# Shaping a minibinder against a Halosegnis metal-binding protein

The surface this binder covers is mostly helical, a stretch of hydrophobic side chains with charged residues around its edges. It belongs to a metal-binding protein from Halosegnis, and the sequence used may be just one domain. The 78-residue minibinder meets it with one helix and several strands of a sheet.

Target sequence: MRKQELLHVHALLAAVEQFCETTLDTEVDTETYERLRVRPNSIHASKRSHEDAVFALARALDESVTEPSASESVESTTELTAD

Starting binder: GIEYDAKIRIDGDGVKIYVKLKNPNPKDKSKPVIFYVTYIDGELELKAKDKDDNLKEYPKEAVKAFVKELIEYLEENR

Predicted structure:
């Protein structure tokens, strides 16, 4: 993946995180992401740094939306099939 | 789990992610829901629609589906 494309993904995930907290009233644990000190506008940071930040943020979002606050006994690991 | 189809396009113009949830409500299996997430020119668009283009509110399901698909995409393209 090109760095420019990775920067777009990084910015998308940051926007989605803000959407989750402001619109969905969903708390997202961004501690791991924030410790990396890499933001979408860190255009001079390495591709590897942005990649690490992207994965940290994506995993934080995944955990926040899969938490079983409404149904604790229904835990479904990824049984999804991508075509 | 929910069965879905996904298409991801990432290029110099931005990110487009389309996720089709084939059966998101077990009681209404005839109505797939399409989520699309776009980030172009700094603008996030996050929508969910049924086959008749009616806006639906499945925001957590949308985020869950495209985040999981995006993680898989990134792992394949490392």
């Amino acid at each position: 993946m090109r760095k420019q494309e990775l920067l777009h993904v990084h910015a998308l995930l940051a926007a989605v995180e803000q959407f989750c907290e402001t619109t969905l009233d969903t708390e997202v644990d961004t501690e791991t992401y924030e410790r990396l000190r890499v933001r979408p506008n860190s255009i001079h940071a390495s591709k590897r740094s942005h990649e690490d930040a992207v994965f940290a943020l994506a995993r934080a979002l995944d955990e926040s939306v899969t938490e079983p606050s409404a149904s604790e006994s229904v835990e479904s690991t990824t049984e999804l099939t991508a075509d | 789990g929910i069965e879905y189809d996904a298409k991801i396009r990432i290029d110099g113009d931005g990110v487009k992610i389309y996720v089709k949830l084939k059966n998101p409500n077990p009681k209404d299996k005839s109505k797939p829901v399409i989520f699309y997430v776009t980030y172009i020119d700094g603008e996030l668009e996050l929508k969910a629609k049924d086959k008749d283009d009616n806006l639906k509110e499945y925001p957590k399901e949308a985020v869950k589906a495209f985040v999981k698909e995006l993680i898989e995409y990134l792992e394949e393209n490392r």

Every structure and binding outcome here comes from computer prediction, with nothing measured in an assay. Each variant is compared with the parent sequence, the best design up to that point. Replacements are always in the binder, and target residues are labelled as such. Because replacements arrive in groups, the explanations are inferences.

## The sheet and the helix face

We begin with Y39W, L70F and E75D. Y39, in the sheet, rests on target A11, L12 and A15. In the helix, L70 covers target V9 and L13, while E75 lies against target F55 and forms a salt bridge with target R59. The combination is predicted to be very harmful. No reliable bound structure emerges, so there are no new contacts to show which replacement is responsible.

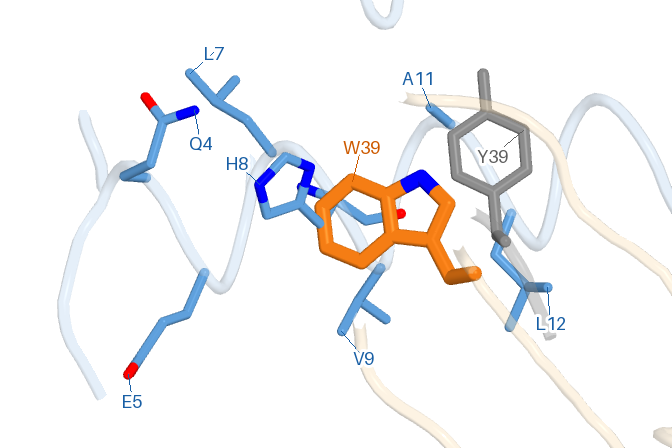
Y39W overlaid on the parent's pose near target H8, A11 and L12, with the old side chain gray, the new one orange and target residues blue. These views use one predicted model apiece and draw its polar contacts as dashes; the text follows the consensus of the predictions, so the two can differ.

The next variant carries D52A, V63I and R78Q. Loop residue D52 has no lasting target contact, V63 sits against target C20 and V65, and R78 touches target F55 and pairs with target E51. Together they are predicted to be neutral, and the parent sequence stays. I63 reaches target V16, F19 and V65, while Q78 only grazes target F55. Either the lost salt bridge matters little or the larger isoleucine makes up for it.

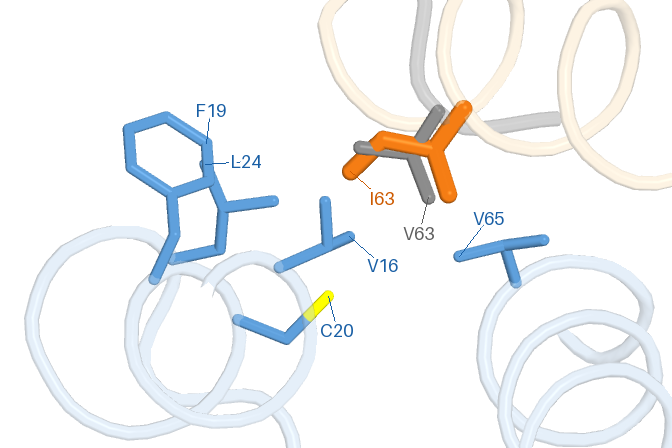
V63I among target V16, F19, C20 and V65.

I2V and D5Y alter positions without steady target contacts, and I71F enlarges a helix residue resting on target A58. The modelled interaction gets weaker. F71 spreads over target F55, A58 and R59, but K68 loses its salt bridge to target D62, and K60 leaves target T26. The ring may gain its contacts by disturbing the rest of the helix.

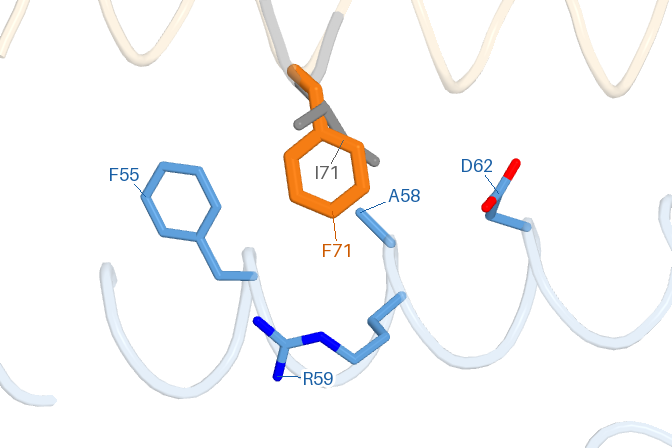
I71F beside target F55, A58 and R59.

## Target D62 and the hydrophobic middle

G14Y changes a glycine that brushes target H8. With it come K64H, at a lysine lying on target V65 and T66, and K68E, at the salt bridge to target D62. This set is computed to be unfavorable. H64 hydrogen-bonds to target D62, and Y14 adds little contact. E68 now holds a negative charge beside that same aspartate, making repulsion a likely cost.

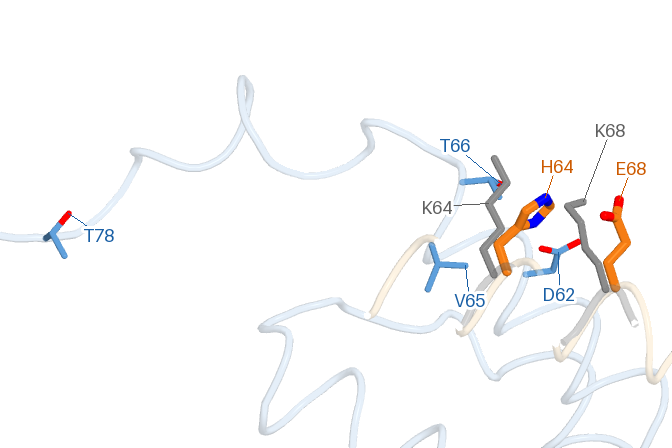
K64H and K68E near target D62, V65 and T66.

Another variant combines I10K, V67L and L70F. I10 lies on target E5 and V9, V67 on target A58, L61 and D62, and L70 on target V9 and L13. The prediction is strongly deleterious. K10 forms a salt bridge with target E5 and F70 adds target L12, but L67 keeps only target L61. G12 loses its backbone hydrogen bond to target H8, and V15 leaves target H8 and V9. Extra bulk in the helix, or charge at position 10, may pry the sheet away.

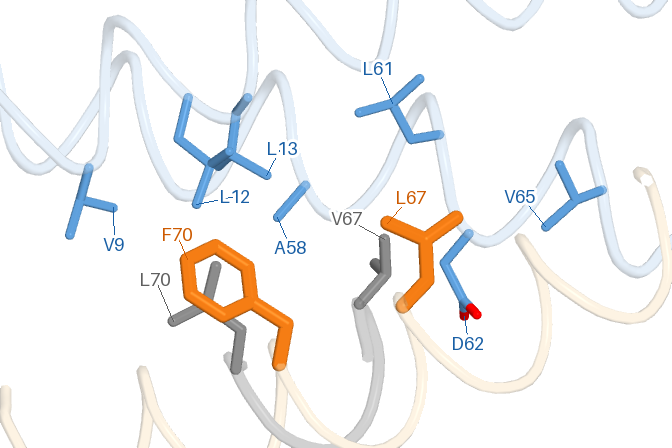
V67L and L70F facing target V9, L12, L13 and L61.

Y4L falls outside the interface, L46I changes a strand residue touching target F19, and V63A trims the valine against target C20 and V65. Predicted binding weakens sharply. I46 still meets target F19, but A63 merely skims target L24, and P59 loses that leucine. Since isoleucine is tolerated at 63, alanine may be too small to fill the space.

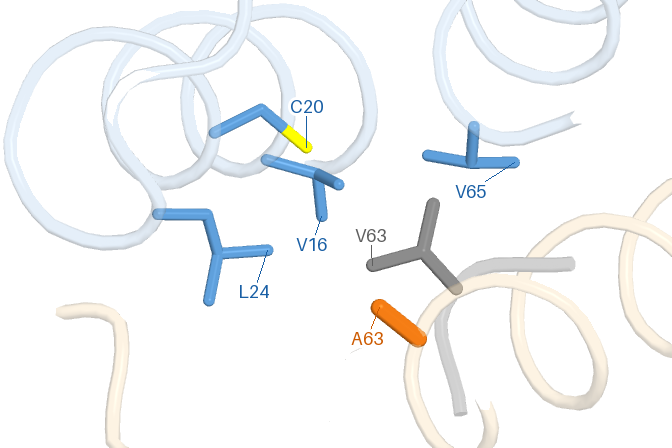
V63A near target C20, L24 and V65.

Next come K64Q, F66N and R78V, where the old residues touch target V65 and T66, target V16, and target E51 and F55, respectively. The result is computed to be highly unfavorable. The complex has no dependable pose. An exposed hydrophobic patch facing a polar asparagine could be costly, but the individual effects cannot be separated.

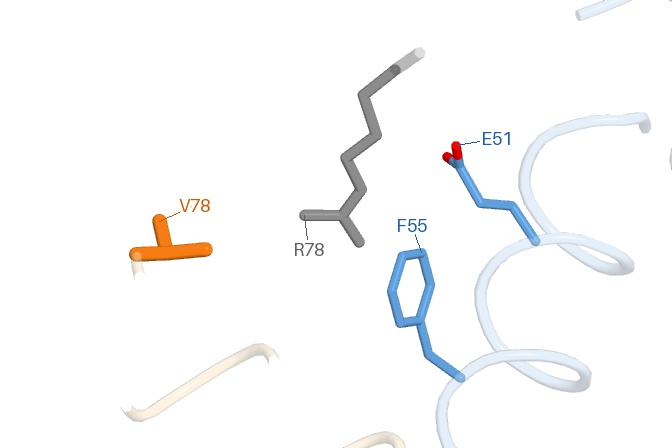
R78V overlaid on the parent's pose beside target E51 and F55.

## The rim and the ends of the helix

Y4M, away from the target, accompanies D11L, where the aspartate grazes target E5 and H8, and R78K, at the partner of target E51 and F55. These replacements are predicted to be harmful. K78 keeps only target F55, and L11 makes no steady contact. Elsewhere, I10 loses target V9 and K68 loses target D62. Those losses may matter more than the salt bridge to target E51, which the neutral R78Q variant also lacks.

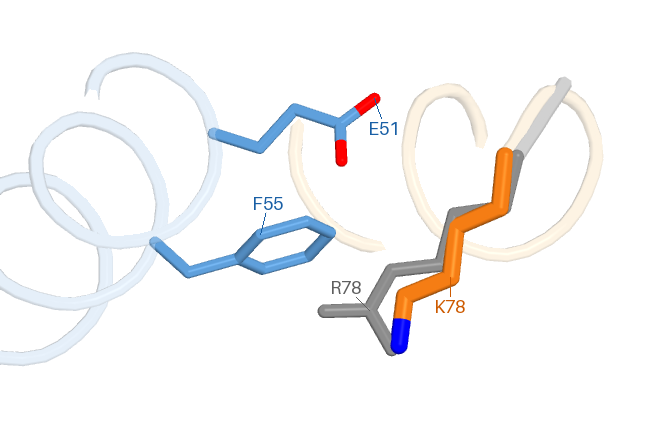
R78K with target E51 and F55.

Y4L returns with D11N and K60T. Y4 has no target partner, D11 lightly touches target E5 and H8, and K60 lies against target T26. Here the modelled interaction gets weaker. N11 loses its light contacts, and T60 only brushes target L24 and V65. Threonine may lack the reach this rim needs.

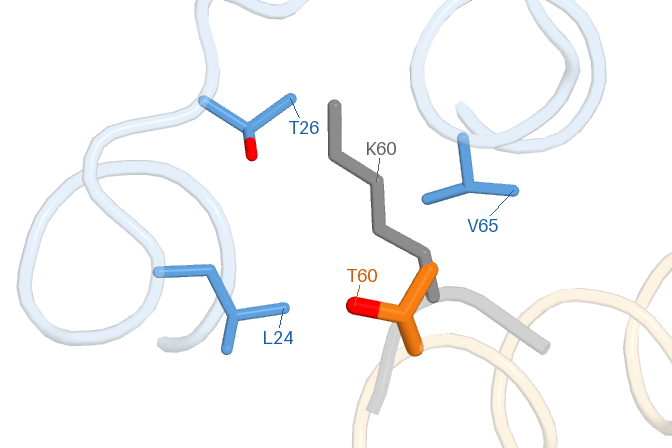
K60T near target L24, T26 and V65.

V37L enlarges a strand residue that skims target L12, while K60V and I71V shorten the residues on target T26 and A58. The group is predicted to be deleterious. L37 now meets target L12 and V16, and V60 meets target V65, but V71 hardly reaches target A58. Added packing in the sheet apparently fails to offset the shorter helix side chains.

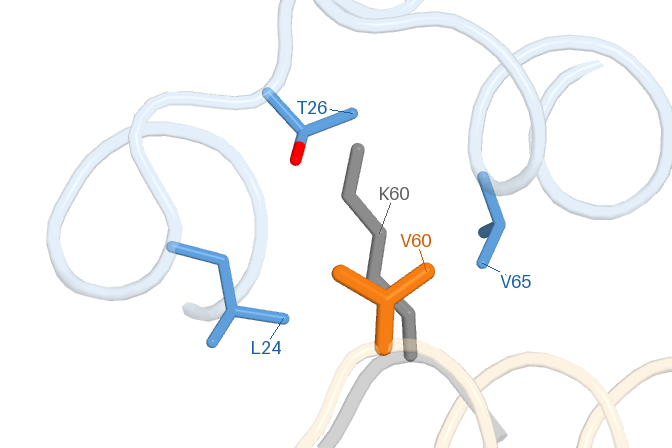
K60V beside target L24, T26 and V65.

The following variant has E3W, D11S and L74I. E3 makes no steady contact, D11 grazes target E5 and H8, and L74 bridges target M1 and F55. The computed effect is unfavorable. I74 keeps target F55 but loses M1, and E75's salt bridge to target R59 disappears. Isoleucine branches closer to the backbone than leucine and may span this site less well.

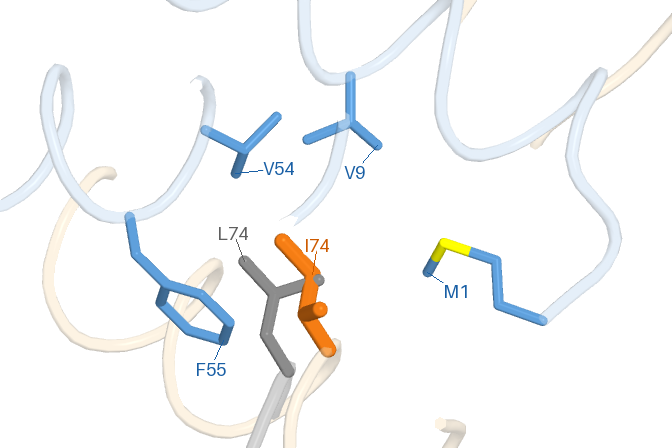
L74I among target M1, V9, V54 and F55.

## The sheet's edge and the charged border

Y39W now appears with L55K and K68R. Y39 covers target A11, L12 and A15, L55 sits in a loop with no target contact, and K68 pairs with target D62. The variant is predicted to be beneficial and becomes the parent sequence. W39 adds target H8 to the tyrosine's contacts. R68 lies against target D62, while K64 takes over the salt bridge and hydrogen-bonds to that residue's backbone. The broader ring and rearranged charges plausibly help, although P59 and K60 lose target L24 and T26. This also suggests that the first variant's trouble lies with L70F or E75D.

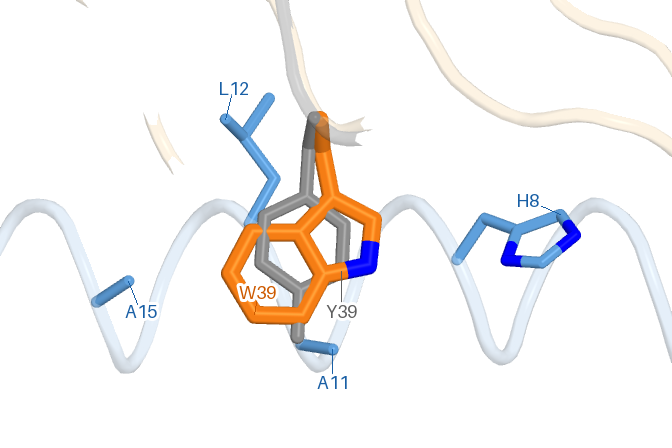
Y39W against target H8, A11, L12 and A15.

On this background come E61L, E75K and R78Q. E61 sits near the like charge of target E67. E75 and R78 both touch target F55 and pair with target R59 and E51, respectively. The modelled interaction gets stronger, and all three replacements carry forward. The pose shifts: G1's backbone hydrogen-bonds to target E67, L44 reaches target F19, and P59 regains target L24. The new leucine at 61 grazes target V65 and P68, while K75 and Q78 keep target F55 without the salt bridges. Relieving repulsion near target E67 may be worth more than those ion pairs.

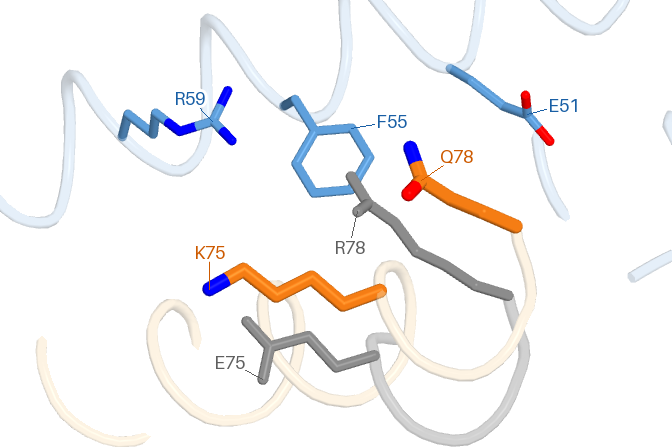
E75K and R78Q near target E51, F55 and R59.

## Along the helix and the neighboring strands

K60E, V67I and L74S all fall in the helix. In the current parent sequence, K60 touches target L24 and V65, V67 touches target L61 and D62, and L74 touches target M1 and F55. The trio is predicted to be severely harmful. No trustworthy pose is found. Putting a small polar serine in a hydrophobic site is one plausible cause.

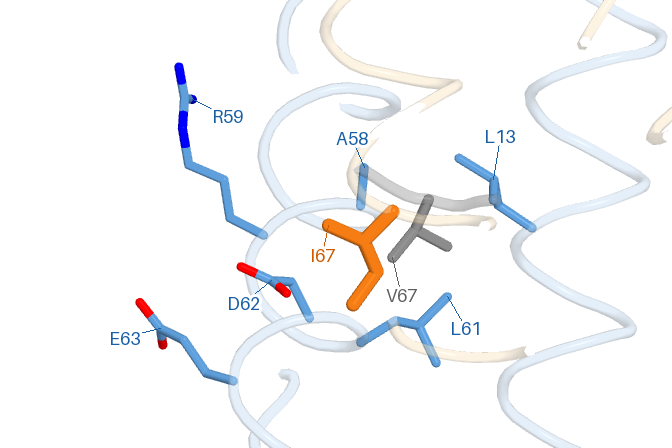
V67I overlaid on the parent's pose near target A58, L61 and D62.

I17V shortens a residue that skims target L12, L46I reshapes one on target F19, and K56I changes a loop residue without target contacts. Computed binding becomes less favorable. The pose moves and V17 loses contact. I46 keeps target F19, but L44 loses it, and G1's bond to target E67 breaks. Small changes in the sheet may alter how the whole binder sits.

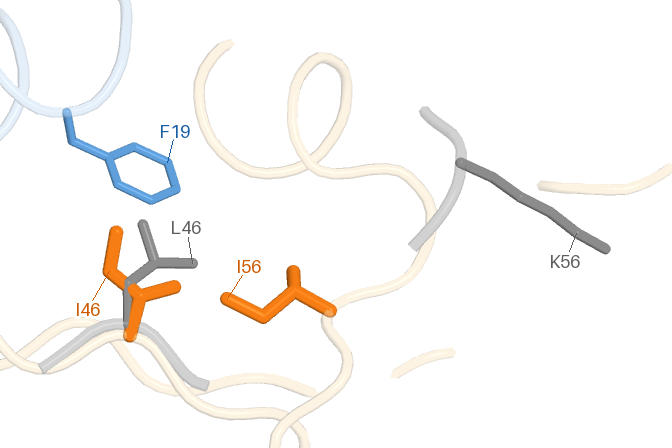
K56I and L46I with target F19, the parent binder overlaid on the new pose.

E57K, at a position with no steady contact, joins L70V and L74V, which shorten the leucines on target V9 and L13 and on target M1 and F55. The modelled interaction gets much weaker. In a shifted pose, V70 retains only target L13 and V74 only target F55. G12 loses its backbone bonds to target Q4 and H8. Valines probably leave this region underfilled.

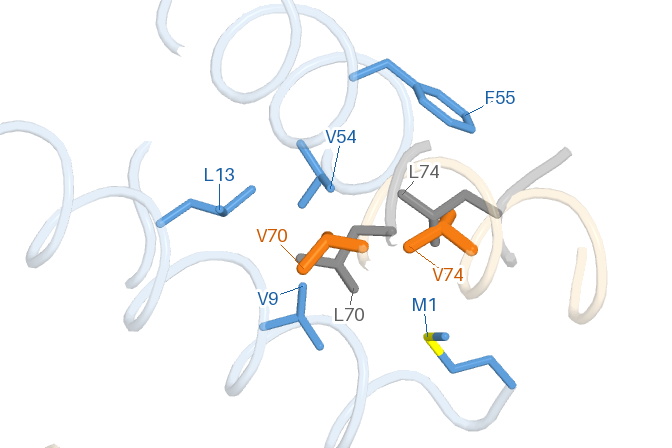
L70V and L74V facing target M1, V9, L13 and F55.

## The loop beside target L24 and the turn beside target H8

P26I, P59R and K60R are tried together. P26 has no target partner, P59 rests on target L24, and K60 on target L24 and V65. They are predicted to be harmless but bring no gain, so they are not kept. R59 of the binder adds target F19, R60 hydrogen-bonds to target T26 and the backbone of target L24, and K56 pairs with target D25. The extra contacts do not explain the unchanged outcome, though exposed polar bonds often gain little in competition with water.

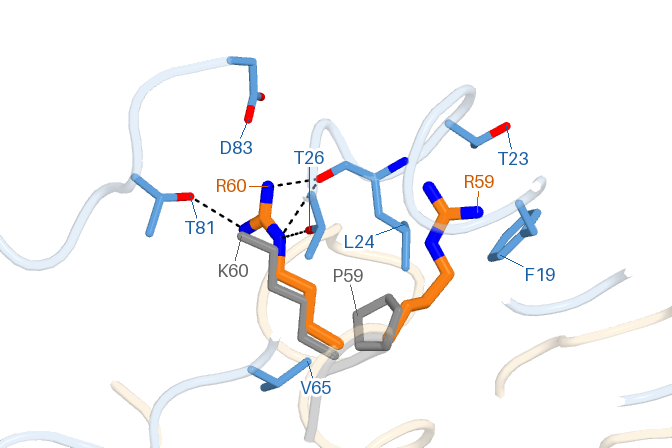
P59R and K60R near target F19, L24, T26 and V65.

I10V trims the residue on target E5 and V9, D13Y replaces one brushing target H8, and F66A removes a ring from target V16. The prediction is neutral, leaving the parent sequence in place. V10 keeps the same partners, Y13 still only brushes target H8, and A66 loses contact. The ring seems dispensable here, so its loss alone is unlikely to explain the earlier F66N variant.

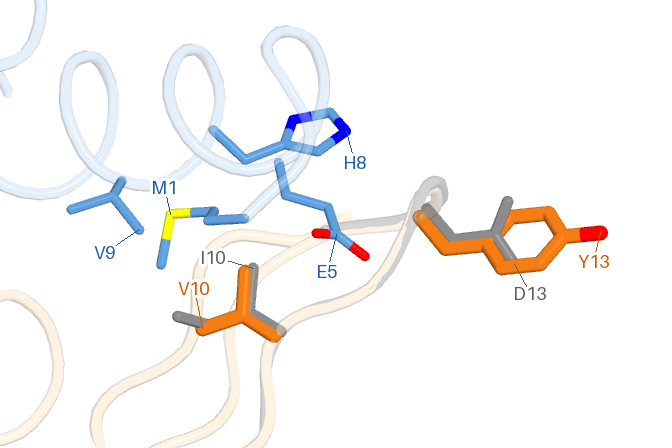
I10V and D13Y near target E5, H8 and V9.

I10K, D13L and L74V replace residues that touch target E5 and V9, graze target H8, and bridge target M1 and F55, respectively. This combination is predicted to be strongly deleterious. V74 contacts target M1, V9 and F55, but K10 and L13 of the binder have no steady partners. G12's bonds to target Q4 and H8 vanish, as does G1's to target E67. As in the earlier I10K variant, the turn comes loose, possibly because lysine suits target V9 poorly.

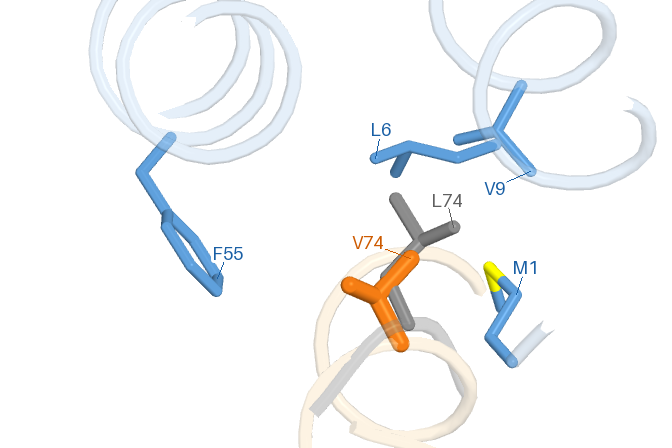
L74V near target M1, V9 and F55, the parent binder overlaid on the new pose.

## What this target wants from a binder

The best design carries Y39W, L55K, E61L, K68R, E75K and R78Q. Its modelled interaction is much stronger than the starting design's, and its interface is predicted with confidence.

Final binder: GIEYDAKIRIDGDGVKIYVKLKNPNPKDKSKPVIFYVTWIDGELELKAKDKDDNKKEYPKLAVKAFVRELIEYLKENQ

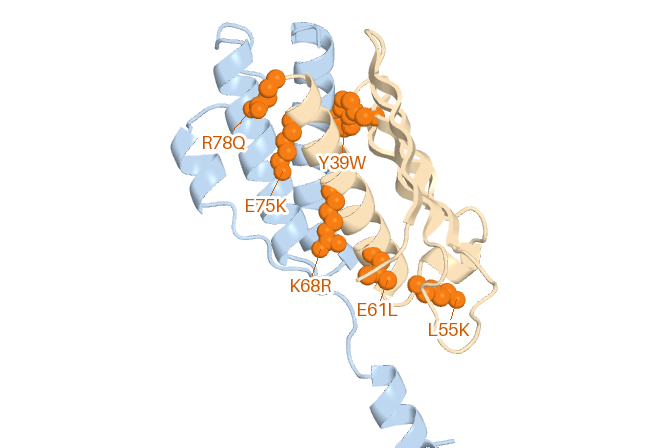
The final complex, with the target pale blue, the binder pale orange and side chains that differ from the start as orange spheres.

The predictions favor a closely fitted hydrophobic helix face: valine or isoleucine at 63, valine at 67, leucine at 70 and 74, and isoleucine at 71. Every variant altering 67, 70, 71 or 74 fares worse, though always with other replacements present. Position 66 tolerates alanine.

In the sheet, they favor isoleucine or valine at 10 against target V9, with G12's backbone bonded to target Q4 and H8. V15 and W39 cover target H8 and L12, and L44 and L46 meet target F19.

At the rim, they favor long, positive side chains at 60, 64 and 68, the last two facing target D62, and an uncharged residue at 61 near target E67. Salt bridges to target E51 and R59 appear optional. The changes to avoid are acids beside target D62 or E67, lysine at 10, alanine at 63, and larger or smaller replacements for the leucine at 70.